Sequence changes in a minibinder against N-acetyltransferase 9-like protein

The target was N-acetyltransferase 9-like protein from Rhabditida.

Target sequence: MKLNSNVKIVAKKCILVPYEPCHVAKYHKWMENEEIRRLTGSEQLSLDEEYEMQKTWRNDEDKLTFIVLEMNESGEEVDHMLGDVNLFISTSPSTENPSDDVITGEVEVMIAEPRGRGKGIGEEAVRVIIAWAYENLKIEQFCVKITDDNTPSLSLFKKKLGFKQIGYSTAFKEFTFELPKNRLISEFSSFLEKNAEIKEYK

Starting binder sequence: RVKKLSEEHKKVLRLIKDHFGIEGDNYIEALERMIEKAENPGKATEEDEELMDYLRDFLGGLSPEELLEYLQDILEFMEKYKYYMR

Structure prediction before any mutation:
Amino acid sequence: MKLNSNVKIVAKKCILVPYEPCHVAKYHKWMENEEIRRLTGSEQLSLDEEYEMQKTWRNDEDKLTFIVLEMNESGEEVDHMLGDVNLFISTSPSTENPSDDVITGEVEVMIAEPRGRGKGIGEEAVRVIIAWAYENLKIEQFCVKITDDNTPSLSLFKKKLGFKQIGYSTAFKEFTFELPKNRLISEFSSFLEKNAEIKEYK
Amino acid sequence: RVKKLSEEHKKVLRLIKDHFGIEGDNYIEALERMIEKAENPGKATEEDEELMDYLRDFLGGLSPEELLEYLQDILEFMEKYKYYMR
Repeated sequence: MKLNSNVKIVAKKCILVPYEPCHVAKYHKWMENEEIRRLTGSEQLSLDEEYEMQKTWRNDEDKLTFIVLEMNESGEEVDHMLGDVNLFISTSPSTENPSDDVITGEVEVMIAEPRGRGKGIGEEAVRVIIAWAYENLKIEQFCVKITDDNTPSLSLFKKKLGFKQIGYSTAFKEFTFELPKNRLISEFSSFLEKNAEIKEYK
Repeated sequence: RVKKLSEEHKKVLRLIKDHFGIEGDNYIEALERMIEKAENPGKATEEDEELMDYLRDFLGGLSPEELLEYLQDILEFMEKYKYYMR
């Protein structure tokens, strides 16, 4: 997505920045780890292919991506990279009123660096991207797909973020969870104003 | 991230593609054709039904509705990630 290309979000526990070519080498190193690929359903690319994929992500208006940084701005930005947070955006006809469209953001979060885990950074990164997409993209429906053996993600989305199960896929052995609209309005719609500062990314 | 399908998914897709004689990597087209047959039994040939029966057994004894859901889930995945898959 191009809309967030100049957006830096400084939250309480992490910083979200656009995915740029300077991040690709570190991202590629994360994808060398087989367990990271398994948990994210990802394939390993060559470095050149990873650079091309970054261009694809930038140019796809149905994909919002932020790199997650730790709260340390000294030294090189690449050294502060912890993971990413994404929305895959889709539009489908409403089952209740087929002439109406429903826009859904499917959340993906990865805290690839062990030092970034167990600190609430993944929770905050998800809250930030949802709030930003609600305010700037007018997305009002959010879901996540989680493999049934991914205990950390199940704990995060069910227990911490309050998502509710709406389905299960036998093909992928994964749950689908949805954020209840009342929680979106009460917990997320004003989250950025209270918990983050929007800055220009250079 | 580039997304990937499991070896089970790849086998199912290969069987469907070969069944329809579809060339190249047109797995989405193959899957769409099989889904249409599963949704519309009156349009299914005997060979289509034999493949669907085989797939249901291969996948652990799925019902016809469970097979349809399985195929639809793979199609949704492939369409959503078609720019992010190999």

No experiments were involved, and all structures and effects on binding were predicted by computation.

The change R86->L, at the binder's C terminus, was predicted to be tolerated, with no clear gain or loss. R86 had formed a salt bridge with target E49, whereas the uncharged leucine found no lasting partner. Some contacts elsewhere also disappeared, including the salt bridge from binder R1 to target D84. The terminal charge pair therefore seemed to contribute little, and the starting design remained the parent.

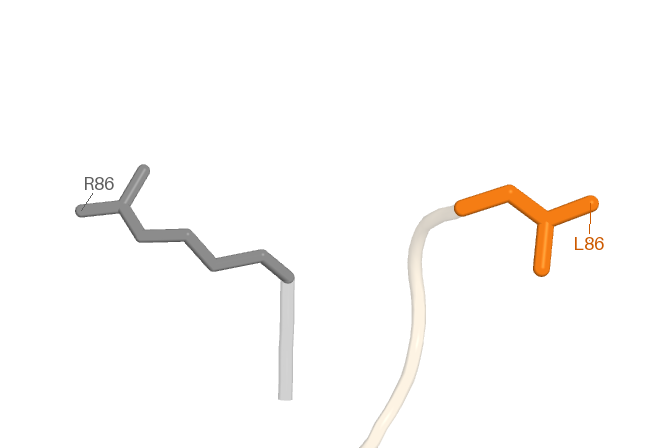
R86->L, with the old binder overlaid on the new pose, the old side chain in gray and the new in orange; target residues, blue in close-ups, were too distant to be drawn here. In every panel, a dashed line is a polar contact in that particular model; a bond that most other predictions lack is treated as absent in the text.

F77->W, in binder helix 4, came out about level with the parent in the prediction and was not kept. Tryptophan lay against target F172 as phenylalanine had, although binder Y84 lost its packing with target M53, T56 and W57. The site appeared to accept a larger aromatic ring without benefiting from it.

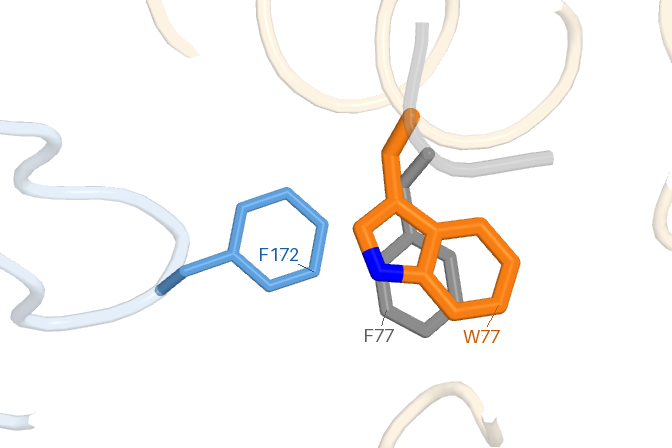
F77->W, shown with target F172.

In helix 1, H9->E was predicted to impair binding severely and was discarded. The histidine had packed against target F172 and hydrogen-bonded to the backbone of target A171. Glutamate kept the packing but not the hydrogen bond, possibly because a carboxylate cannot donate one as histidine can. Binder I74 also lost contact with target F172, and binder R1 lost its salt bridge to target E108.

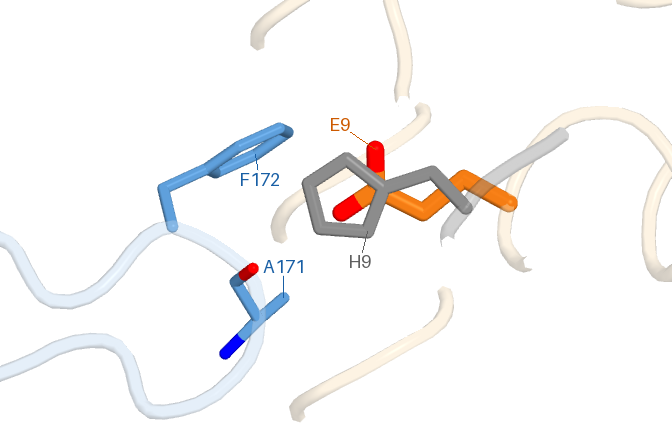
H9->E, shown with target A171 and F172.

The double mutant H9->W + R86->A came out far behind in the prediction, leaving the parent unchanged. W9 rested against target A171 but reproduced neither the histidine's hydrogen bond nor its packing with target F172. A86 gave up the salt bridge to target E49. Because losing that bridge had been tolerated in R86->L, position 9 was the likelier cause, although neither change was tested alone.

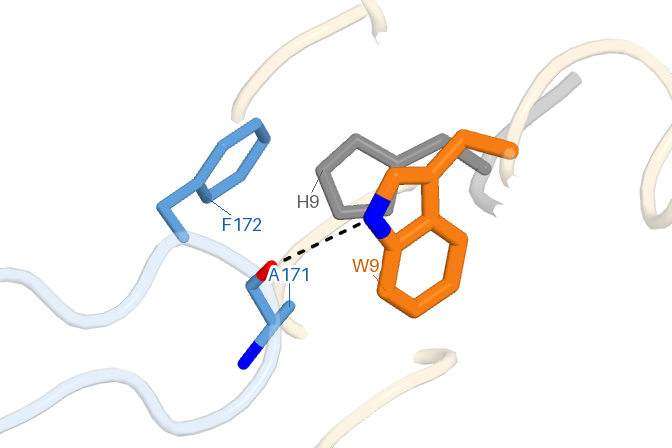
The H9->W change of the double mutant, beside target A171 and F172.

V2->A + Y84->W, which altered both terminal loops, was predicted to improve binding. Alanine preserved the main-chain hydrogen bond with target E43 and the packing against target L45, but shed valine's packing with target E43 and M53. Y84 had hydrogen-bonded to target D60 and lain against a patch including target M53, W57 and F88, whereas W84 made no persistent contact. Meanwhile, binder K82 gained a salt bridge to target D60. With so much packing lost, the contacts did not readily explain the gain, and neither change could be credited separately. This mutant became the parent.

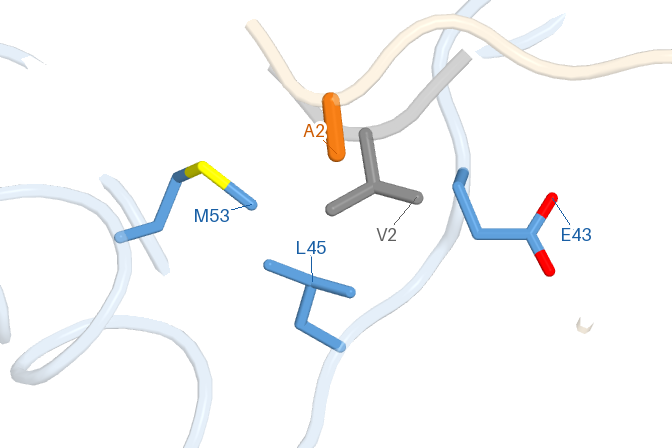
The V2->A change of the double mutant, with target E43, L45 and M53.

On that background, A2->L + Y81->V was expected to reduce affinity greatly and was rejected. L2 reached target M53, but its backbone bonded to target S42 instead of E43, and neighboring binder K3 lost its hold on target T40 and F88. In helix 4, valine supplied neither the tyrosine's packing against target F88 nor its hydrogen bond to target E106. The disturbed N terminus, the missing tyrosine or both could have been responsible.

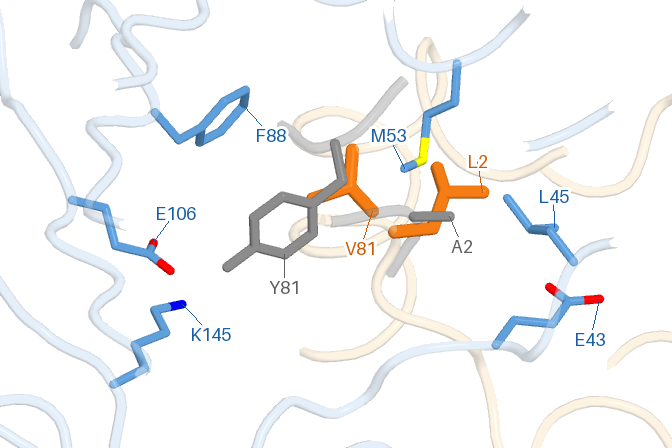
A2->L + Y81->V, with target E43, L45, M53, F88, E106 and K145.

K80->V, also in helix 4, was predicted to be advantageous. The lysine had formed a salt bridge with target E106, but it had also placed a positive charge near target K145. Valine packed against target F88 instead, and binder R1 gained a backbone hydrogen bond to target Y27. Relief of charge repulsion, together with nonpolar packing, plausibly outweighed the lost salt bridge. The change was carried into the parent.

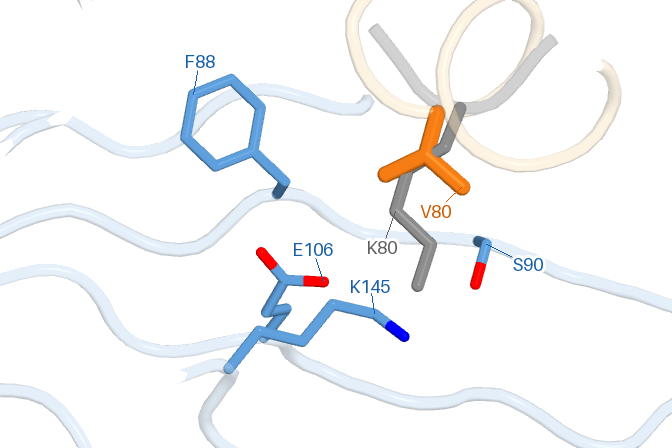
K80->V, with target F88, S90, E106 and K145.

The conservative change R86->K left predicted binding essentially unaltered and was not adopted. In this parent R86 no longer had a stable partner on the target, and lysine found none either, consistent with a minor role for the last residue.

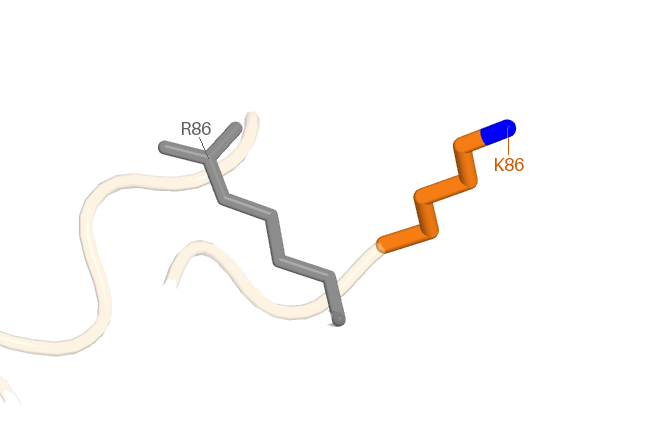
R86->K, with the old binder overlaid on the new pose and no target residue near enough to be drawn.

L5->M, in the N-terminal loop, was predicted to be tolerated but offered no advantage, so the parent kept leucine. L5 had touched target F172, while the more flexible methionine did not settle against the target. This particular contact with F172 thus appeared dispensable.

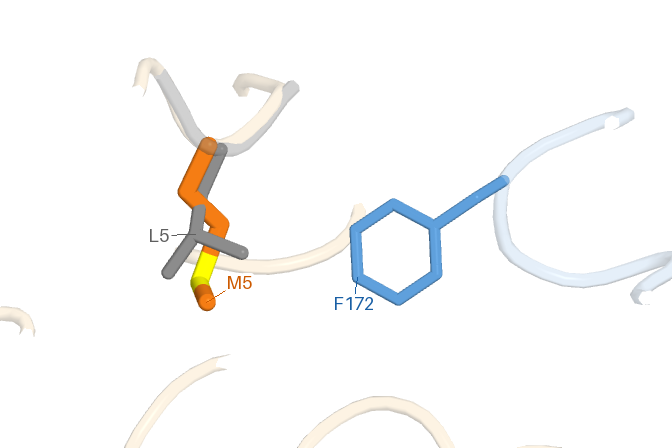
L5->M, shown with target F172.

Y81->L was predicted to be highly damaging and was dropped. The tyrosine had packed against target F88 and E106 and hydrogen-bonded to the latter, and leucine maintained none of this. The binder shifted on the target, with its R1 leaving target Y27, T40 and D84 for E43, E50 and M53. Hydrophobic character alone seemed insufficient at position 81.

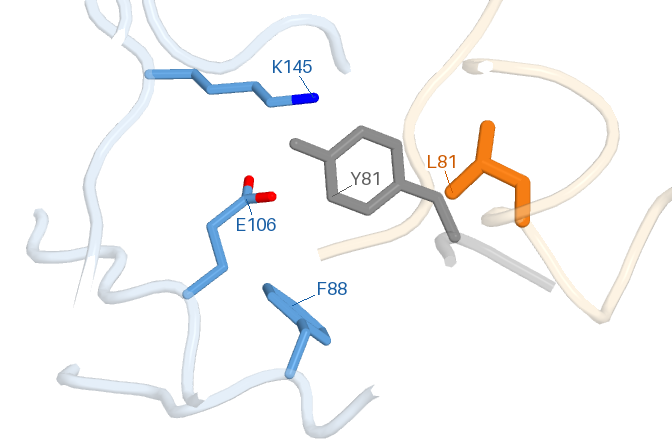
Y81->L, with target F88, E106 and K145.

At the same position, Y81->E fell far behind the parent in the prediction and was set aside. Glutamate made no sustained contact, and the binder again moved, forming new salt bridges from its R1 to target E50 and from its K3 to target E174. Repulsion from target E106 may have contributed. However, neutral leucine had also fared badly, so loss of the aromatic ring and its hydroxyl was the simpler explanation for both mutants.

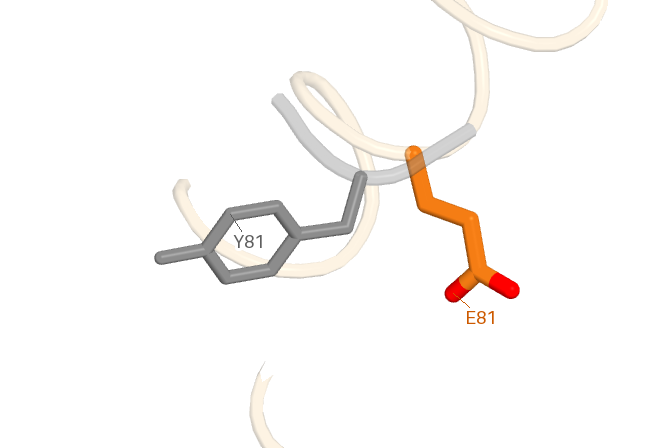
Y81->E, with the old binder overlaid on the new pose and no target residue within drawing distance.

At the N terminus, R1->M was expected to have little effect on affinity and was not retained. Arginine had formed salt bridges with target D84 and E108, a backbone hydrogen bond to target Y27, and broad packing that included target M31, T40 and M110. Methionine kept only packing against Y27. The arginine's extensive contacts apparently brought little net benefit.

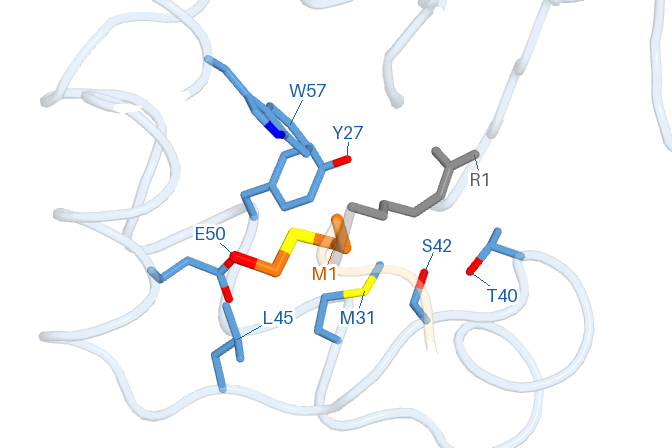
R1->M, with target Y27, M31, T40, S42, L45, E50 and W57.

R1->G, which removed the side chain altogether, came out ahead in the prediction. Glycine gave up the arginine's salt bridges and packing, but retained the backbone hydrogen bond to target Y27 and added one to target S42. A small, flexible residue may have let the main chain fit this site better than either arginine or methionine allowed. This mutant became the new parent.

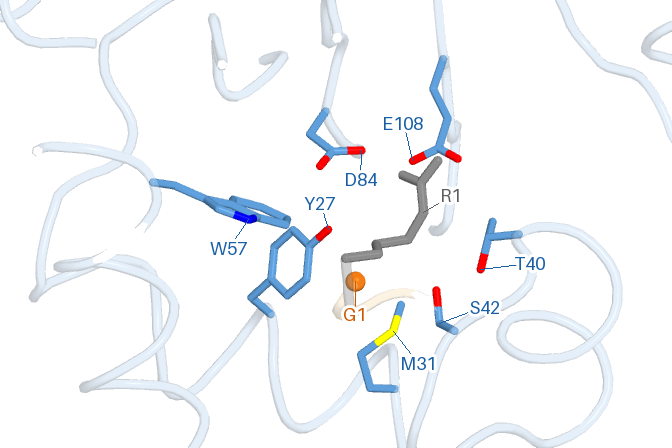
R1->G, with target Y27, M31, T40, S42, W57, D84 and E108.

F77->L was predicted to impair binding greatly and was not taken forward. Phenylalanine had packed against target F172, but the mutant could not be placed reliably on the target, so its contacts offered no explanation. Since tryptophan had been tolerated here in an earlier parent, the position probably required a large aromatic surface.

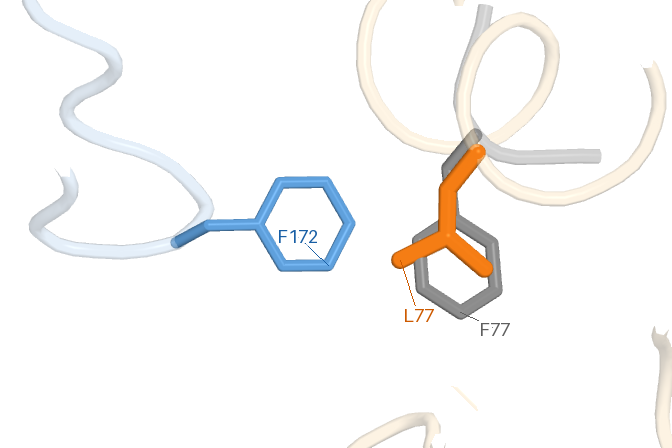
F77->L, shown with target F172.

D73->V, one turn earlier in helix 4, was expected to reduce affinity sharply, and the parent was kept. Valine still packed against target F172 but could not make the aspartate's hydrogen bond to target S169. Binder K82 also lost its packing with target D60. The missing polar bond was a likely cause, although valine's weak preference for helices may have played a part.

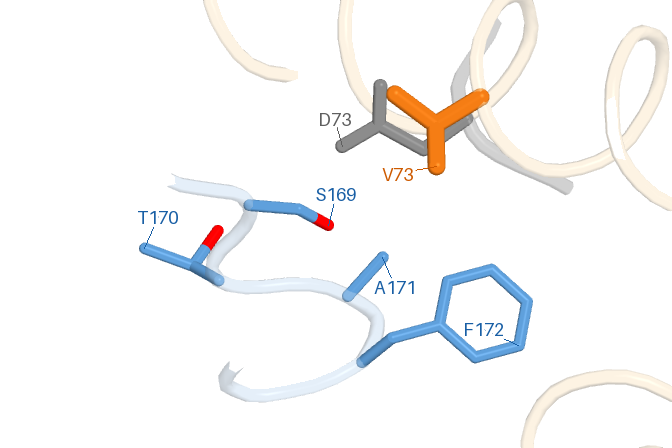
D73->V, with target S169, T170, A171 and F172.

The best design overall carried R1->G + V2->A + K80->V + Y84->W. It came out far ahead of the starting design in the prediction, and its interface was modelled with confidence.

Final binder sequence: GAKKLSEEHKKVLRLIKDHFGIEGDNYIEALERMIEKAENPGKATEEDEELMDYLRDFLGGLSPEELLEYLQDILEFMEVYKYWMR

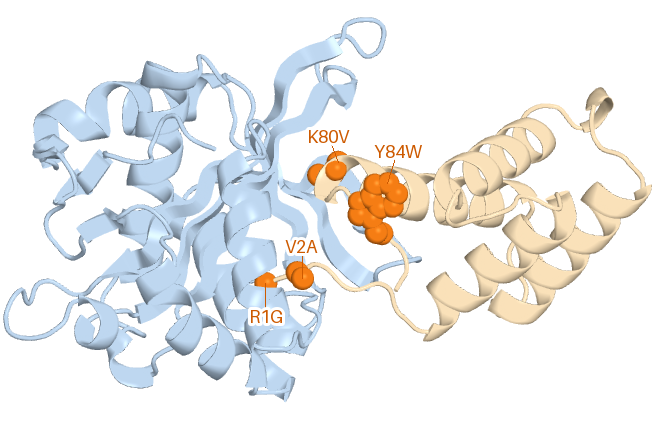
The whole final complex, with the target in pale blue, the binder in pale orange and the side chains that differ from the start as orange spheres.

Taken together, the predictions favored a binder that combined aromatic packing with specific hydrogen bonds around target S169, A171 and F172. This meant histidine at binder position 9, aspartate at 73 and an aromatic residue at 77, with binder Y70 and I74 packing alongside. At target F88 and E106, they favored tyrosine at binder position 81, and uncharged valine over lysine at 80. V80 had no persistent contact in the final model, suggesting that avoiding a positive charge near target K145 mattered more than its packing.

At the binder's N terminus, the predictions favored main-chain hydrogen bonds to target Y27 and the G41 to E43 loop, with glycine at position 1. Alanine at 2 was supported only in combination with tryptophan at 84, while binder positions 5 and 86 tolerated the single changes tried. The choices to avoid, according to the predictions, were aliphatic or acidic replacements for binder Y81, leucine at 77, and side chains that sacrificed the hydrogen bonds of binder H9 or D73.